Q: The target is a YlbF family regulator from an Oscillospiraceae bacterium: MEIMELARELGNMLKKTDVMKRAQAAEAAFQADSALQADISEYNAQQQAISSTEDEAFRTAIKERIDSLYDKIIGYPAYVEYLRANEEVSRLMNDVNEEINFAITGEHSSCGGNCSSCGGCH

The starting nanobody, numbered sequentially, is: QVQLVESGGGLVQAGGSLRLSCAASGRSLSDFAVGWFRQAPGKEREIVGAIGSSDDSTYYADSVRGRVTISRDYAQNTVYLQMNSLKPEDTAVYYCAAAEYDGSYGHYYQIHFRYWGQGTQVTVSS

A model of the two together, with the target as the first chain:
Amino acid sequence: MEIMELARELGNMLKKTDVMKRAQAAEAAFQADSALQADISEYNAQQQAISSTEDEAFRTAIKERIDSLYDKIIGYPAYVEYLRANEEVSRLMNDVNEEINFAITGEHSSCGGNCSSCGGCH
Amino acid sequence: QVQLVESGGGLVQAGGSLRLSCAASGRSLSDFAVGWFRQAPGKEREIVGAIGSSDDSTYYADSVRGRVTISRDYAQNTVYLQMNSLKPEDTAVYYCAAAEYDGSYGHYYQIHFRYWGQGTQVTVSS
């Protein structure tokens, strides 16, 4: 089995984990929250508008609205769950990369050599 | 609480290279994922790439893959965007931005970035 075929099989297995299923559900809920998506759409529009606005008072007002929208958006339950689910994905992928690195080098990077007393950085 | 200032923009010939800097004050950039974005006239702001806070892992958009490199200098509290083989379509205002979470596998959206620089103009002539 070629390396790329193994990588595809790993991806198929990752897709079936609870972590990835949570992330898929969180993404679906995030996209389905119409109020949240409207606020994100406005946030993106304001970020685009500030780059074409030269007047300093207007730029300040746009920045204030951007900050206000950001604060509102981070309070949505669907957004919070989306971020938390993605953090778990990142943790899983880091663990996968660490296992691959261990297979290549024979060394766990998380021990950093400071685990001389741990009897094999367990 | 962190202020970001981009520098290094300017006029460059097609095929040339340019290095942008994002200097931070107020807090260490080691606490942040840092992204580079660009916006051409009449176009949506788009991500160019990002560097993660914990392991300095990098992500690059397909449109620039192979031509850009993002690096971090912890001593200077600065993140760089090295751009090579520049094309006229790279002409844009470039922004750096910082996010308090580490999105290490390319799931960086504009909304995830709390702090933004003012932008620096890059113009690529033919």

A: Every structure and outcome here comes from computational prediction, not from a laboratory measurement.

Q: What do D102T, S104Q and R114V do in the binder's CDR3?

A: The design is predicted to bind more weakly, so the starting nanobody remains the incumbent. Binder R114 had rested against target Y70 and formed a salt bridge with target D71, which valine cannot make. Binder S104 only grazed target S90, and D102 had no stable partner. The variant cannot be placed reliably, and no single mutation can be blamed.

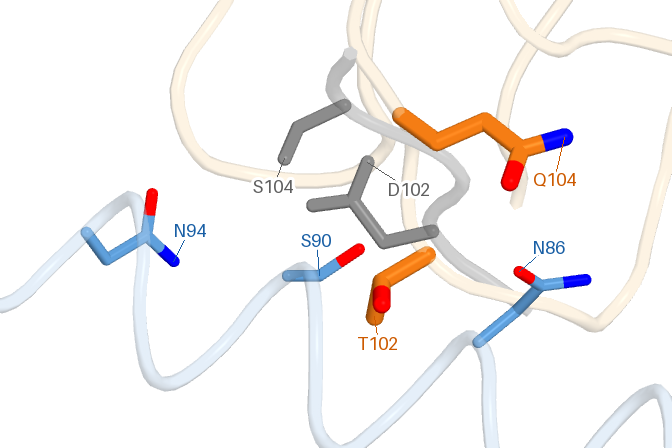
S104Q and D102T are overlaid on the earlier pose near target N86, S90 and N94, with old side chains gray, new ones orange and target residues blue. Each close-up shows one of several predicted models, with close polar atoms joined by dashes; the text goes by what most predictions agree on, which may be fewer bonds.

Q: What about D55H in CDR2, with Q110L and I111F in CDR3?

A: Predicted binding is about the same, and the incumbent stays. Leucine at 110 gives up a hydrogen bond to target N44 but lies against N44 and Q47. Phenylalanine at 111 keeps target Y43 and Y79, trading I73 for F30 and I40. Binder H55 now reaches target N94, and binder Y101 meets target L83. Gains and losses may cancel.

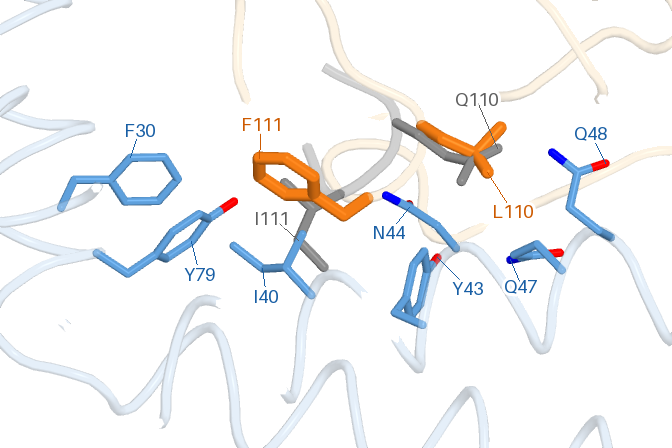
I111F and Q110L are shown with target F30, I40, Y43, N44, Q47 and Y79.

Q: How do G52R and D56G in CDR2 fare with Y101R in CDR3?

A: Together they are predicted to be helpful, and all three enter the incumbent. Binder R52 hydrogen-bonds to target S90, where glycine made no lasting contact. Position 56 stays uninvolved, while R101 brushes target L83 and E87. The new hydrogen bond is a plausible reason, though this design does not isolate it.

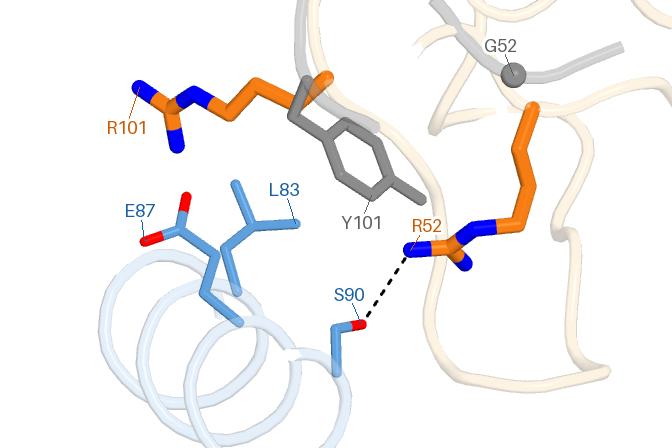
Y101R and G52R appear beside target L83, E87 and S90.

Q: What happens with E100K, S104T and Y109E in CDR3?

A: Predicted binding is weaker, so none is kept. Binder Y109 had hydrogen-bonded to target E27 and leaned on target Y82, whereas glutamate holds neither. Position 104 touches target N86 either way, and position 100 has no regular partner. Binder R52 also loses its bond to target S90. Removing the tyrosine is a likely contributor.

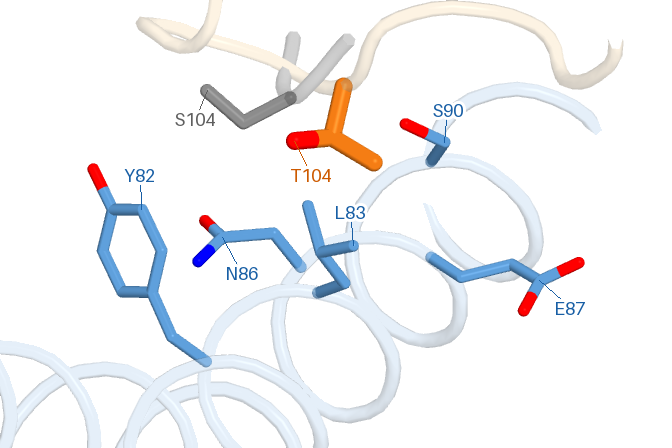
S104T is shown among target Y82, L83, N86, E87 and S90.

Q: And S53R alone, in CDR2?

A: This design is predicted to bind more tightly and becomes the incumbent. Neither serine nor arginine consistently touches the target, so direct contacts do not explain the gain. Elsewhere, binder H107 settles against target E27 with a hydrogen bond, while framework R45 loses its bond to target Q47. The effect may be indirect.

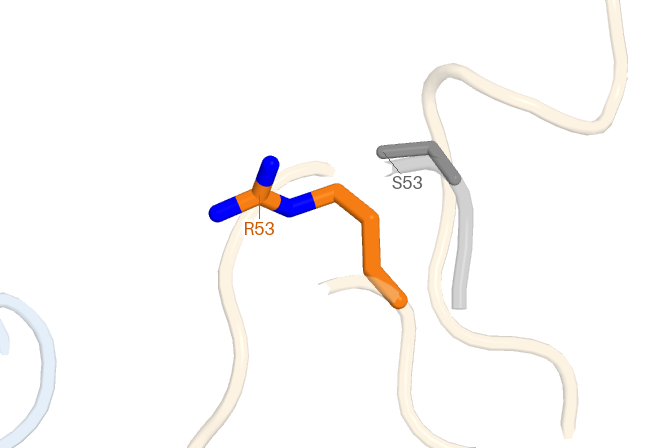
S53R is shown with no target residue close enough to draw.

Q: What comes of S104G, I111R and R114K in CDR3?

A: Predicted binding is much weaker, and the incumbent stands. Binder S104 had hydrogen-bonded to target E27 and Y82, I111 had nestled among target I40, Y43, Y70 and I73, and R114 had touched target Y70. Glycine removes a hydroxyl, and arginine at 111 brings charge to a hydrophobic patch. Either could matter, but the variant has no trustworthy pose to inspect.

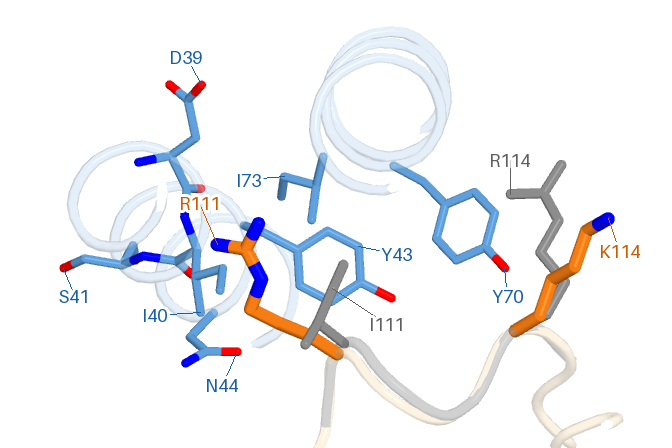
I111R and R114K are overlaid on the earlier pose near target I40, Y43, Y70 and I73.

Q: What does Y109E do by itself?

A: It is predicted to be very harmful and is dropped. In the incumbent, this tyrosine hydrogen-bonds to target E27 and Q31 and sets its ring against F30 and Y82. Glutamate merely skims F30, the binder shifts, and binder S104 loses bonds to target E27 and Y82. Lost aromatic packing and repulsion from E27 probably both contribute.

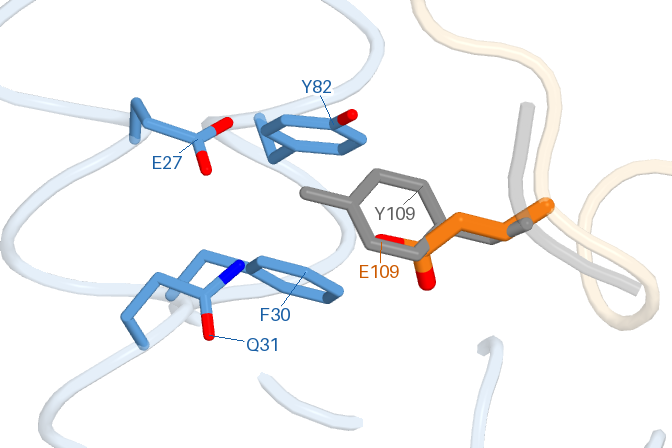
Y109E is shown with target E27, F30, Q31 and Y82.

Q: How about D102H in CDR3?

A: The design is predicted to bind more weakly, so aspartate stays. It only brushed target N86 and S90, and histidine instead brushes L83. Some packing appears elsewhere, but hydrogen bonds from binder Q39, K43 and S104 to target S51, Q48 and E27, respectively, disappear. This suggests an influence beyond the residue's own contacts.

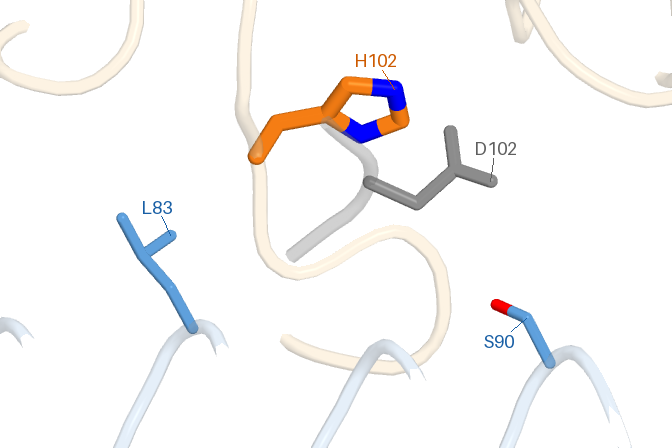
D102H appears near target L83 and S90.

Q: What if R52Y in CDR2 joins G103A and Y109F in CDR3?

A: Predicted binding is far weaker, and the set is discarded. Binder R52 had bonded to target S90, while G103 lay lightly against target Y82 and N86, where a methyl group might crowd the loop. Phenylalanine at 109 lacks the hydroxyl suited to target E27 and Q31. No dependable pose emerges, and these possible causes cannot be separated.

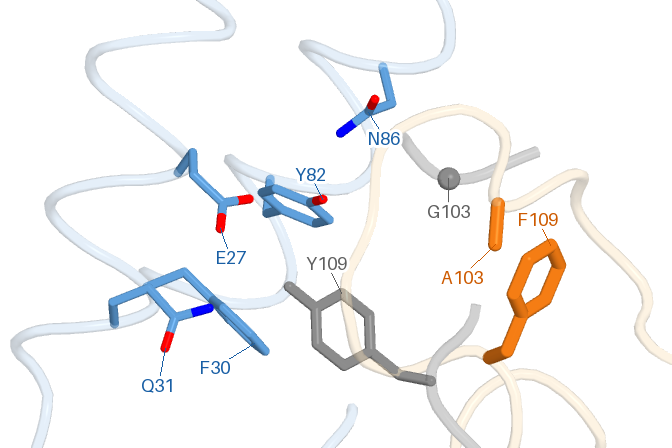
Y109F and G103A are shown with target E27, F30, Q31, Y82 and N86.

Q: And I111D, F113S and R114F in CDR3?

A: This combination is predicted to be very harmful, leaving the incumbent unchanged. Binder I111 had occupied the patch of target I40, Y43, Y70 and I73, with F113 grazing target Y43 and R114 against target Y70. Burying aspartate there would probably be costly, although the variant's placement is uncertain and the other mutations may contribute.

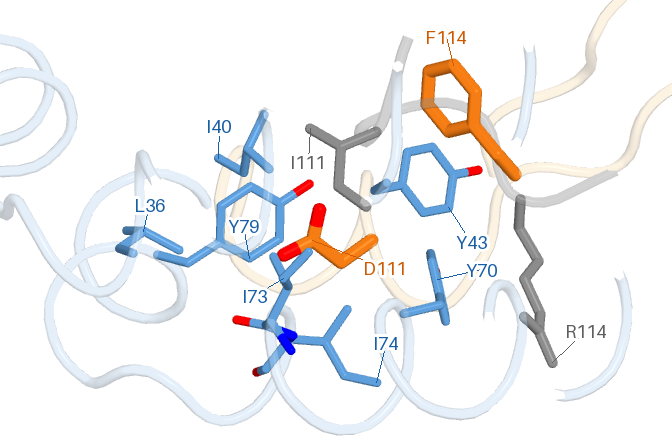
I111D and R114F are overlaid on the earlier pose beside target I40, Y43, Y70, I73 and Y79.

Q: What is the effect of R52D alone?

A: Predicted binding is weaker, so arginine is retained. The shorter, oppositely charged aspartate loses the hydrogen bond to target S90. The binder moves, and its S104 loses bonds to target E27 and Y82, although its R101 gains a salt bridge with target E87. Arginine's reach may help hold the orientation.

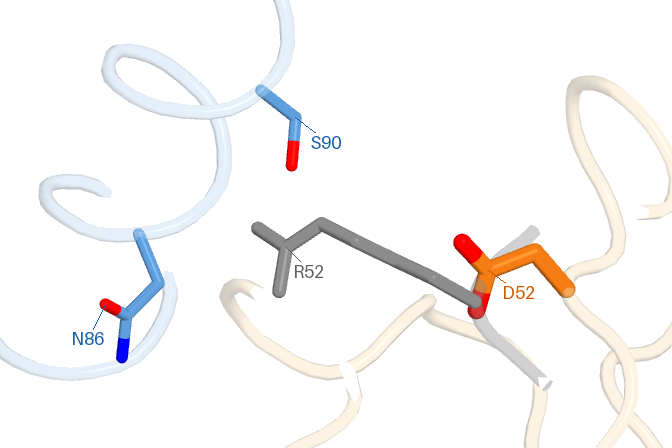
R52D is shown near target N86 and S90.

Q: How does D102N fare?

A: The design is predicted to bind much more weakly and is set aside. Asparagine trades faint contact with target N86 and S90 for faint contact with E87. Binder S104 loses a hydrogen bond to target Y82, and binder H107 leaves target E27. Both asparagine and histidine remove a negative charge that may support the loop, but the contacts do not explain why asparagine costs more.

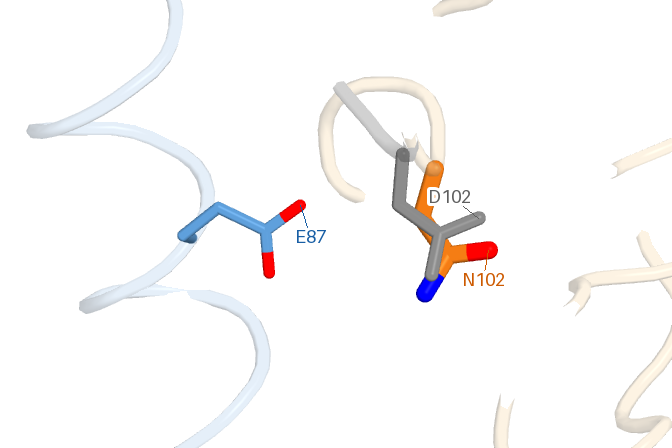
D102N appears near target E87, with the old binder overlaid on the new pose.

Q: What about H112M in CDR3?

A: It is predicted to be harmful, and histidine stays. Methionine gives up the hydrogen bond to target Y79 and only skims Y79 and Y82. The binder repositions, gaining the salt bridge from its R101 to target E87 but losing bonds from its S104 to target E27 and Y82.

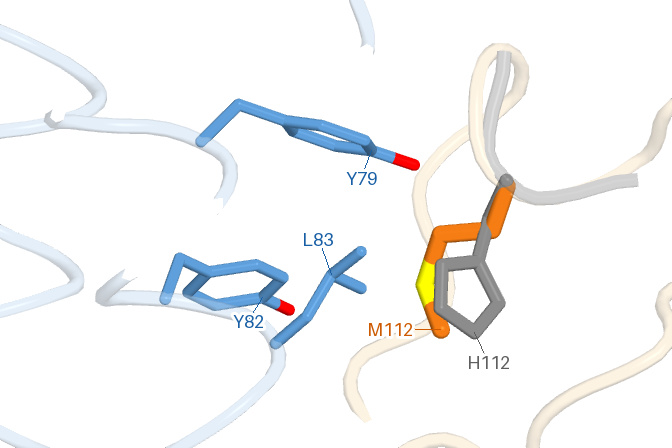
H112M is shown with target Y79, Y82 and L83.

Q: And H112L?

A: Predicted binding is much stronger, making this the incumbent. Leucine also gives up the bond to target Y79, lightly touching Y79, Y82 and L83. Binder I111 gains target Y79 and binder R101 pairs with target E87, though binder Q39 loses its bond to target S51. Methionine is also nonpolar and also gains that salt bridge, so neither feature suffices. Leucine's branched shape may fit without disturbing the bonds of binder S104.

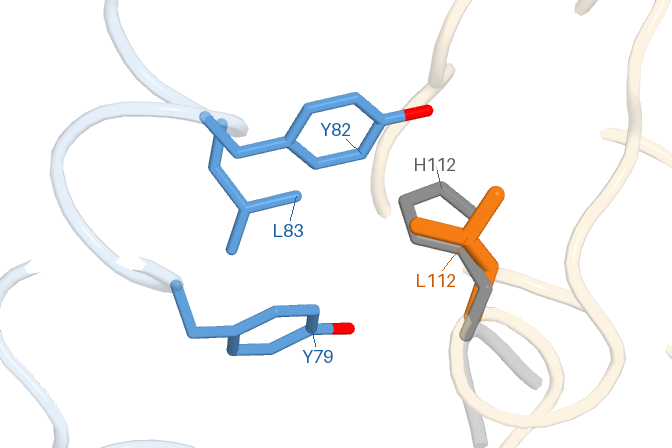
H112L is shown with target Y79, Y82 and L83.

Q: What does F113V do next door?

A: The design is predicted to bind far more weakly, so phenylalanine remains. Its contact with target Y43 was slight, and valine gains a backbone hydrogen bond there. However, the pose changes, and binder R45 and R52 lose their bonds to target S51 and S90.

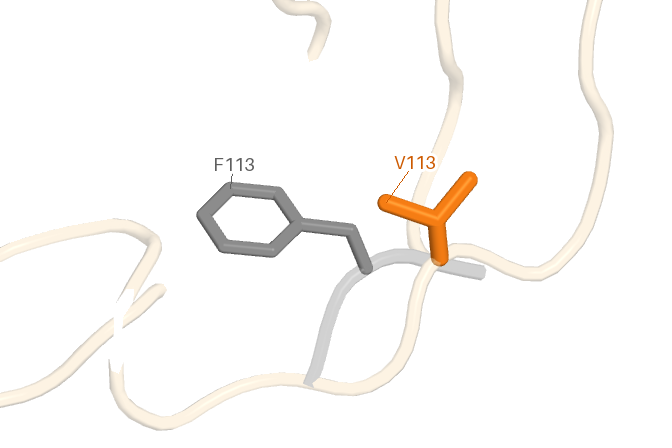
F113V is shown with no target residue near enough to draw.

Q: How does F113W compare with the incumbent?

A: Predicted binding is again much weaker, and the mutation is dropped. Tryptophan makes backbone hydrogen bonds to target Y43 and Q47, but the binder shifts and its Y109 loses packing against target E27 and F30. Since smaller and larger replacements both move the binder, phenylalanine may be sized to support the loop.

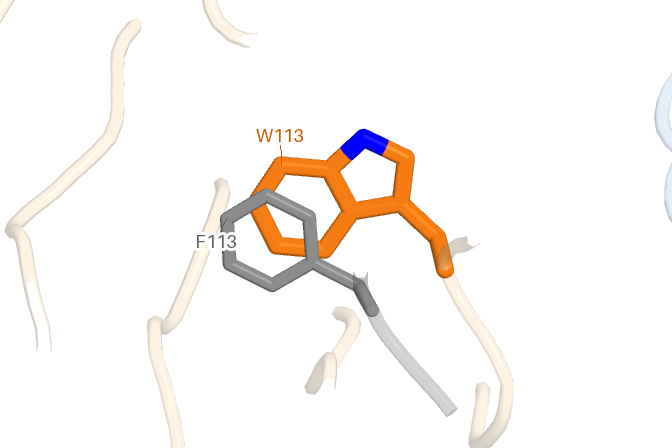
F113W is shown with no target residue within drawing distance.

Q: Which design is best overall?

A: The one carrying G52R, S53R, D56G, Y101R and H112L is predicted to bind much more tightly than the start, with a confidently modelled interface: QVQLVESGGGLVQAGGSLRLSCAASGRSLSDFAVGWFRQAPGKEREIVGAIRRSDGSTYYADSVRGRVTISRDYAQNTVYLQMNSLKPEDTAVYYCAAAERDGSYGHYYQILFRYWGQGTQVTVSS

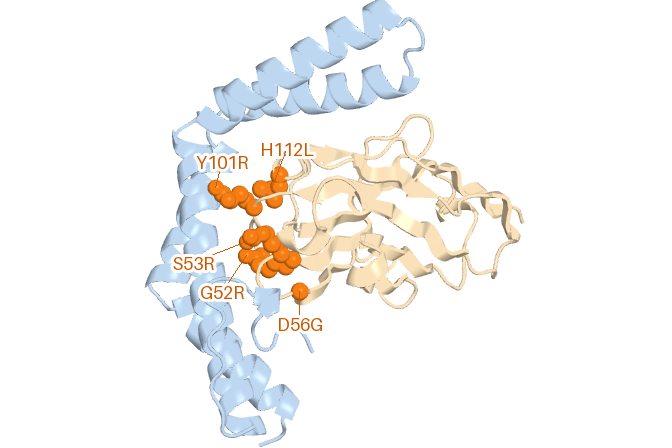
The final complex shows the target in pale blue and the binder in pale orange, with mutated side chains as orange spheres.

Q: What does this target want from a binder?

A: The predictions favor a CDR3 that combines hydrophobic packing with well-placed hydroxyls. Binder I111 sits among target I40, Y43, I73 and Y79, and binder Y105 covers target V89 and M93. Tyrosine at 109 offers a ring to target F30 and Y82 and hydrogen bonds to E27 and Q31, while serine at 104 bonds to target E27 and Y82. Around them, binder arginines at 52, 101 and 114 reach target S90, E87 and Y70, respectively.

They also favor binder R53, D102, L112 and F113, despite little or no direct contact. They disfavor acidic residues at 52 or 109, neutralizing 102, methionine at 112 and resizing 113. Charge at 111 looks unfavorable too, though that evidence comes only from combined mutations.